User: What surface does this nanobody cover on its target, an exported protein from Halobacteriovorax?

Target: MKTLIAFLLMSSSFAGLTGKWSAGGFFDYNNRSGECKEIFMQIKQTDKKLYILDGGYICSDIQASYPPSSFNIVDGALYYFGEKVGEVTENEINLNYENGVYGLSLKKIGTELIYKESWDDGEDYLLIEGKLNLLL

Starting nanobody: EVQLVESGGGLVKPGGSLRLSCAASGFTVSSNAMFWFRQAPGKEREFVSAIFVFGRLIYADSVKGRFTISRDNAKNSLYLQMNSLRAEDTAVYYCVTLIATGGTNTRYWGQGTLVTVSS

Advisor: It covers strands bearing the target's Tyr66, Tyr97, Tyr102 and Trp119, bordered by acidic loops carrying Glu98, Asp121, Glu123 and Asp124. Every structure and outcome here is a computed prediction rather than a measurement. Numbering is sequential along each chain, not by an antibody scheme. Each candidate is compared with the template, the best design so far.

User: Binder Arg107 in CDR3 forms salt bridges with target Asp121 and Asp124. Is binding lower or higher after R107Y?

Advisor: Lower, by prediction. The candidate has no reliable placement, but losing a positive charge beside an acidic loop is a plausible cause.

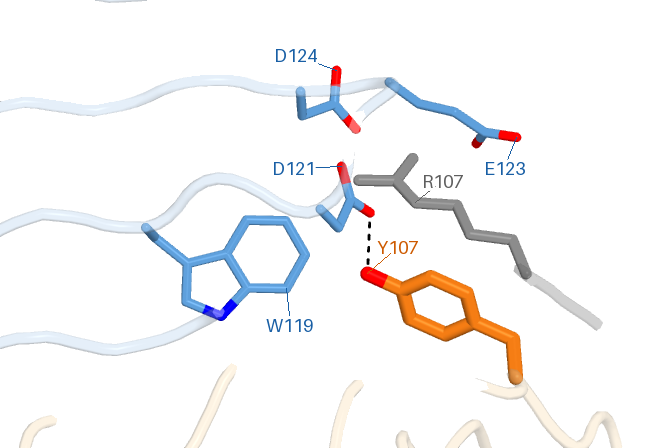
R107Y is shown with the old side chain gray, the new one orange, and target Trp119, Asp121, Glu123 and Asp124 blue. Only one of the repeated predictions is pictured each time, with dashes for its possible hydrogen bonds; only those that persist from model to model count as bonds in the text.

User: Binder Tyr59 in CDR2 makes a backbone hydrogen bond with target Gln63. Does Y59H strengthen binding?

Advisor: No, predicted binding gets weaker. The pose is uncertain, and histidine could make the same backbone bond, so that contact doesn't explain the loss.

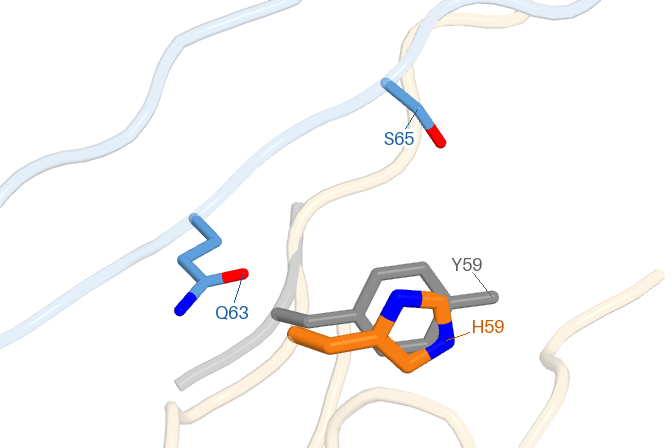
Y59H is shown beside target Gln63 and Ser65.

User: Binder Phe52 in CDR2 rests against target Tyr102 and Trp119. Does F52L retain less affinity than the template?

Advisor: No, it is predicted to hold more, and becomes the template. Leu52 touches both rings. Binder Ala33 and Leu98 now reach target Trp119, while binder Phe47 leaves it. Binder Arg45 and Asn105 also lose target Asp124 and Val101, respectively. The smaller leucine may let its neighbours settle around the tryptophan.

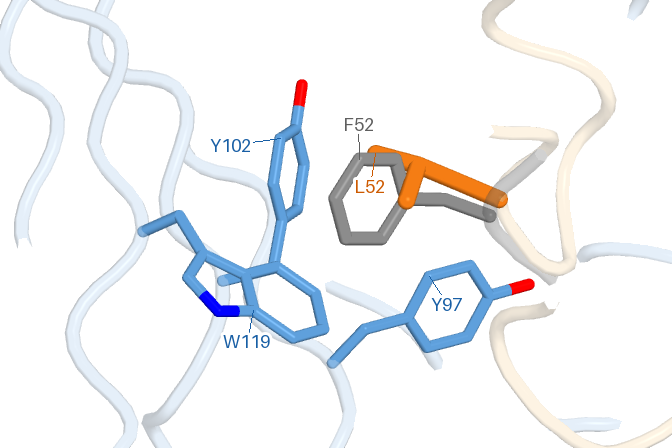
F52L is shown with target Tyr97, Tyr102 and Trp119.

User: In CDR2, binder Phe54 touches target Phe71, Tyr80, Tyr97 and Tyr102. Binder Arg56 touches target Tyr57 and Tyr66, bonds to Tyr115 and pairs with Glu117. Would F54M+R56Y tighten or loosen the grip?

Advisor: Neither, the predictions suggest, so the template stays. Met54 keeps those aromatic partners except Tyr102. Tyr56 trades the salt bridge for a hydrogen bond to Glu117 and lies against target Ala64, Ser65, Tyr66 and Tyr102. Gains and losses may cancel.

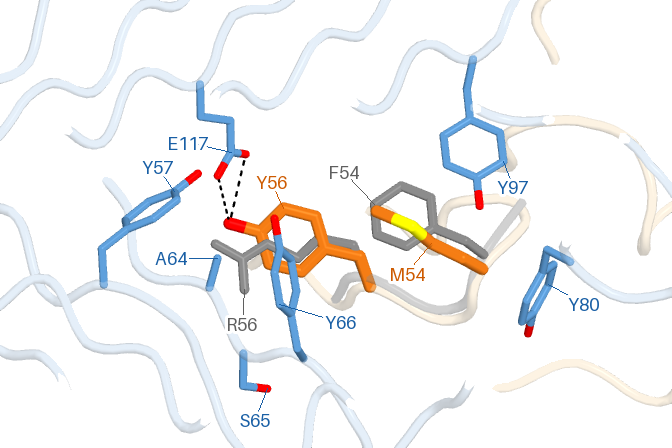
F54M+R56Y is shown with target residues including Tyr66, Tyr80, Tyr97 and Glu117.

User: Binder Leu57 in CDR2 pairs its backbone with target Ser65 and leans on Pro67. Does L57G disrupt association?

Advisor: Yes, predicted association is severely disrupted, and no dependable pose emerges. Glycine removes the side chain and may make the paired backbone too flexible.

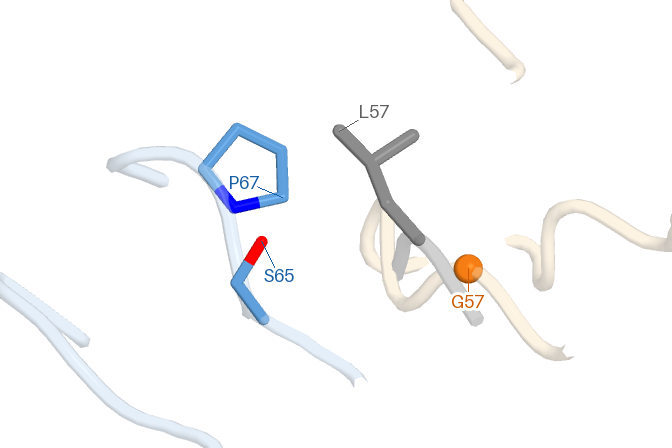
L57G is shown beside target Ser65 and Pro67.

User: I need a binder at least as good as the template. Does R107L, replacing the arginine paired with target Asp121 and Asp124, clear that bar?

Advisor: No, it is predicted to fall far short. Its contacts are uncertain, but leucine, like tyrosine, cannot offset the loop's negative charge, which probably matters.

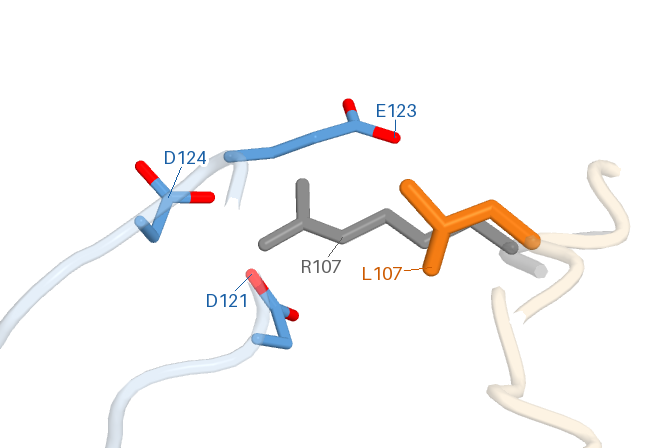
R107L is laid onto the earlier design's pose beside target Asp121, Glu123 and Asp124.

User: Is binding lower or higher after L57F, which enlarges the binder residue lying against target Ser65 and Pro67?

Advisor: Lower, as modelled. Phe57 keeps both contacts, and binder Arg45 regains target Asp124. However, binder Ala33 loses its bond to target Glu98, and binder Arg56 loses target Tyr57 and Tyr115. The ring may shift the nanobody, suggesting that leucine is near the preferred size.

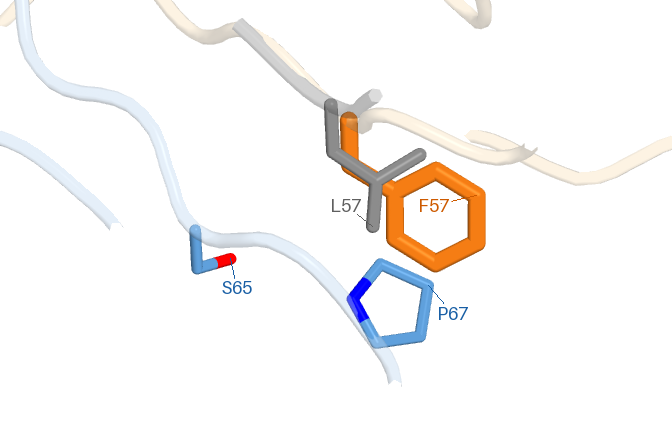
L57F is shown with target Ser65 and Pro67.

User: Binder Val53 in CDR2 touches target Tyr97, and binder Arg107 holds the acidic loop. Does V53S+R107K strengthen binding?

Advisor: No, predicted binding stays about the same, and the template is unchanged. Ser53 gives up Tyr97 for hydrogen bonds to target Glu98, while Lys107 forms salt bridges with target Asp121, Glu123 and Asp124. This fits a need for positive charge at 107, although neither substitution is tested alone.

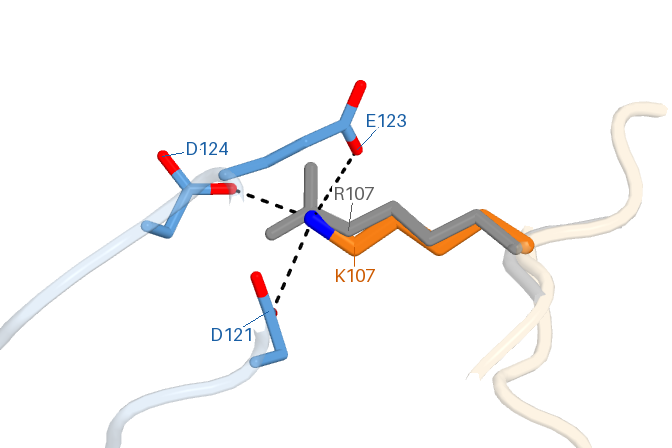
R107K is shown with target Asp121, Glu123 and Asp124.

User: Binder Ala33 in CDR1 bonds through its backbone to target Glu98 and touches Trp119. Binder Ala100 in CDR3 has no lasting contact. Does A33S+A100T retain less affinity than the template?

Advisor: No, its computed affinity is higher, and both substitutions carry forward. Ser33 keeps alanine's contacts and adds a hydrogen bond to Glu98. Thr100 meets target Glu98 and Asn99, and binder Val53 also reaches Glu98. Small polar groups seem to suit this loop, but neither substitution can take sole credit.

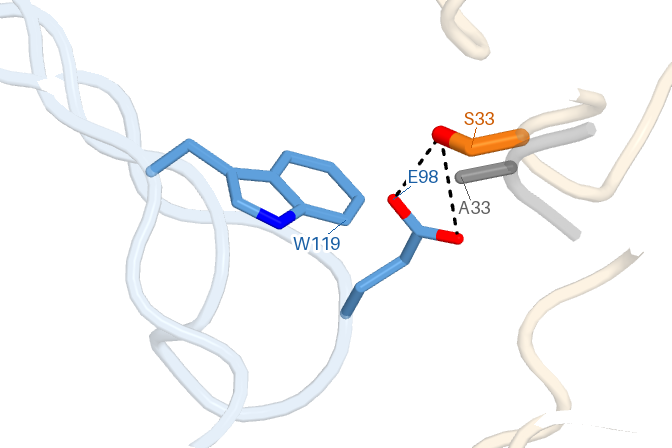
A33S is shown beside target Glu98 and Trp119.

User: Binder Ser33 now bonds to target Glu98 and touches Trp119. Would S33F tighten or loosen the grip?

Advisor: Loosen it greatly, by prediction. Phe33 touches target Glu98, Val101 and Trp119, but the hydrogen bonds vanish, and binder Val53 and Thr100 lose Glu98. The ring probably crowds that loop away.

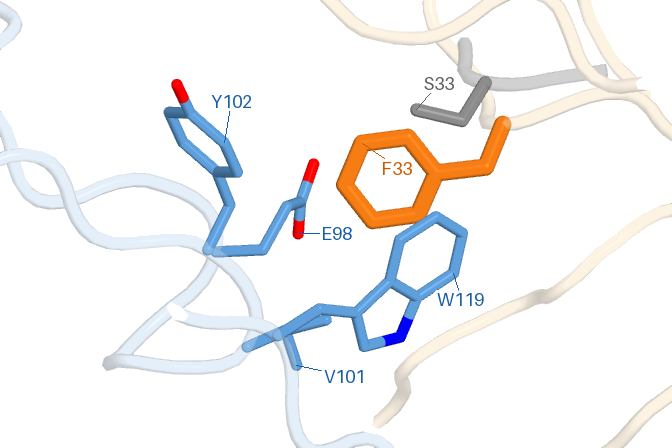
S33F is shown with target Glu98, Val101, Tyr102 and Trp119.

User: Binder Thr100 sits against target Glu98 and Asn99. Does T100K disrupt association?

Advisor: Yes, modelled association suffers. Lys100 keeps only Asn99, and binder Val53 also loses Glu98. No salt bridge forms despite the nearby acid, so threonine's compact shape may matter more than added charge.

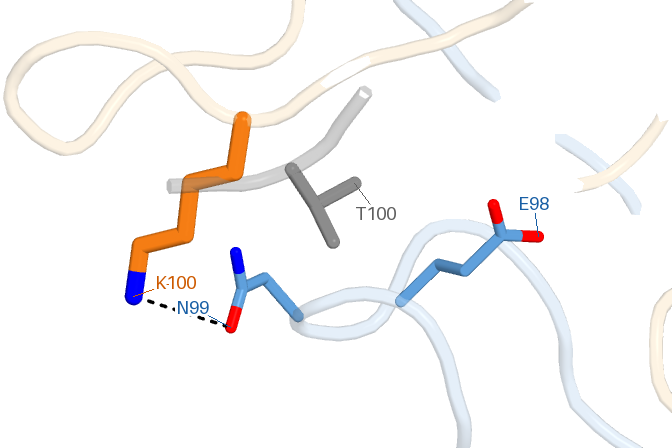
T100K is shown beside target Glu98 and Asn99.

User: Binder Gly55 in CDR2 just grazes target Pro67, while binder Arg56 touches target Tyr57 and Tyr66 and pairs with Glu117. Is G55W+R56Y at least as good as the template?

Advisor: No, it is expected to fall short. Trp55 reaches target Ile52, Tyr66, Phe71, Leu95 and Tyr102. Tyr56 again replaces the salt bridge with a hydrogen bond, and binder Thr100 loses target Glu98. Fitting tryptophan in glycine's place might strain the loop, but the two effects cannot be separated.

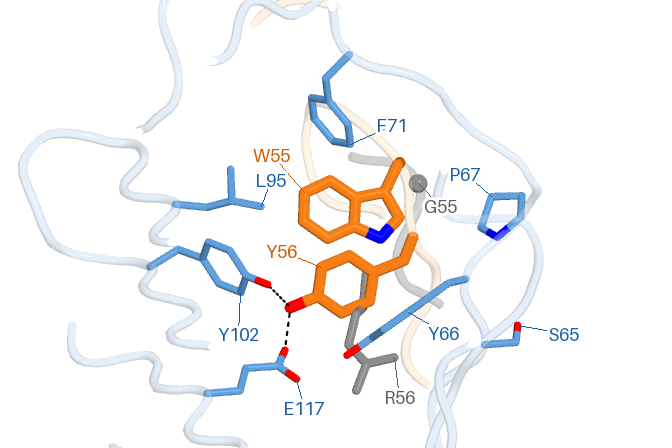
G55W+R56Y is shown with target residues including Tyr66, Phe71, Leu95, Tyr102 and Glu117.

User: Binder Phe54 currently lies among target Phe71, Tyr80, Val85, Leu95 and Tyr97. Is binding lower or higher after F54I?

Advisor: Higher, by prediction, making this candidate the template. Ile54 touches just target Tyr80 and Tyr102. A compact hydrophobic side chain may fit more comfortably, though the contacts alone don't explain the gain.

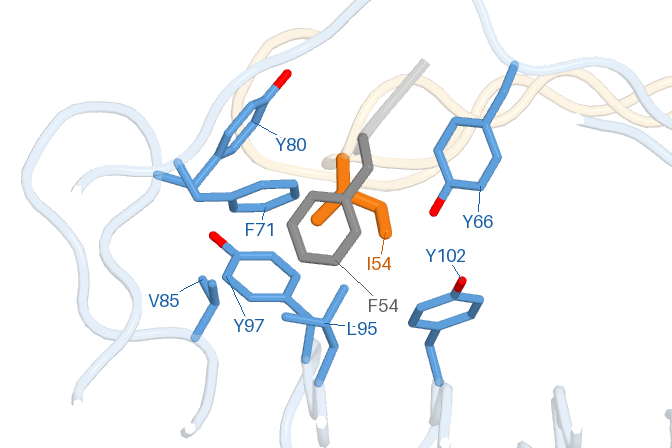
F54I is shown with target residues including Phe71, Tyr80, Tyr97 and Tyr102.

User: Binder Ser33 bonds to target Glu98 through both backbone and side chain. Does S33P strengthen binding?

Advisor: No, computed binding weakens. Pro33 touches target Glu98 and Trp119 without hydrogen bonding, and binder Val53 and Thr100 lose Glu98. Proline lacks both a backbone NH and a hydroxyl, which likely accounts for the loss.

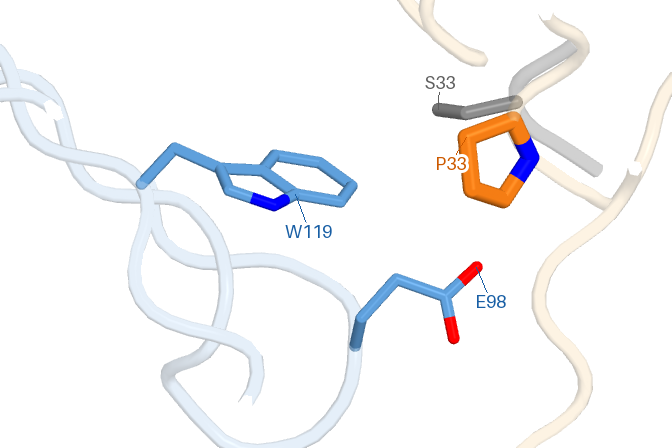
S33P is shown beside target Glu98 and Trp119.

User: Does S33I, replacing that same serine against target Glu98 and Trp119, retain less affinity than the template?

Advisor: Yes, it is predicted to retain far less. Ile33 touches target Glu98, Val101 and Trp119 but loses the hydrogen bonds. Farther away, binder Phe47 and Ile58 lose target Ile62, and binder Asp61 loses target Ser60. Bulk here may tilt the whole nanobody.

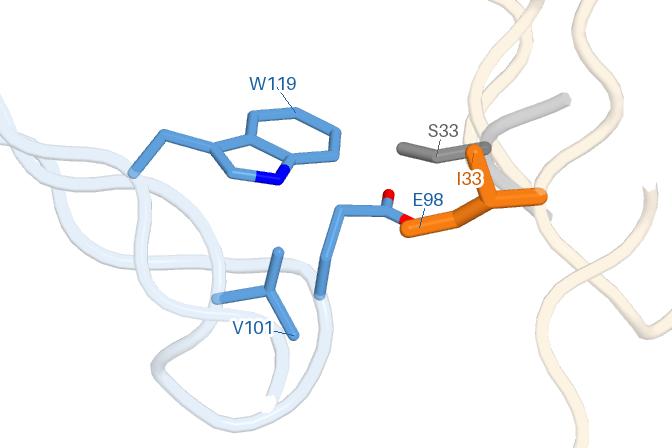
S33I is shown with target Glu98, Val101 and Trp119.

User: Which design is best overall?

Advisor: The one carrying A33S+F52L+F54I+A100T. It is predicted to bind far better than the start, with a confidently modelled interface.

Final nanobody: EVQLVESGGGLVKPGGSLRLSCAASGFTVSSNSMFWFRQAPGKEREFVSAILVIGRLIYADSVKGRFTISRDNAKNSLYLQMNSLRAEDTAVYYCVTLITTGGTNTRYWGQGTLVTVSS

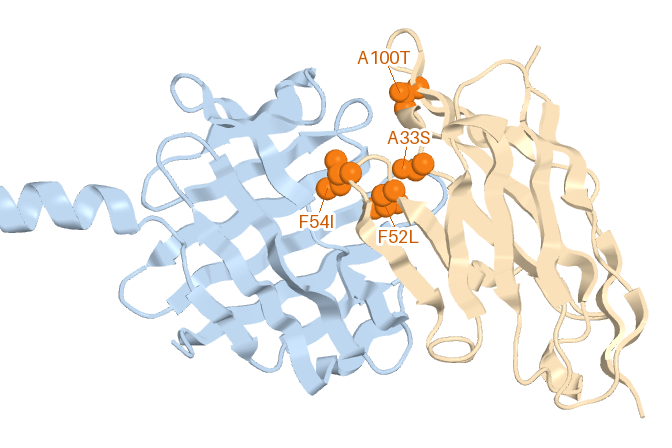
The whole final complex is shown with the target pale blue, the binder pale orange, and side chains that differ from the start as orange spheres.

User: What does this target want from a binder?

Advisor: The predictions favor medium aliphatic side chains against its aromatic strands: binder Leu52 on target Tyr102 and Trp119, and binder Ile54 on target Tyr80 and Tyr102. Binder Phe35 and Leu98 also cover that tryptophan. Binder Leu57 and Tyr59 pair their backbones with target Ser65 and Gln63, and fare better than the replacements tried.

Around target Glu98, they favor small polar residues, binder Ser33 with Thr100. They also favor a positive charge at binder 107, facing target Asp121 and Asp124. Binder Arg56 pairs with target Glu117, though no candidate shows it to be essential.

On the binder, the predictions advise against bulk or proline at 33, glycine or phenylalanine at 57, histidine at 59, lysine at 100, tryptophan at 55 combined with tyrosine at 56, and uncharged residues at 107.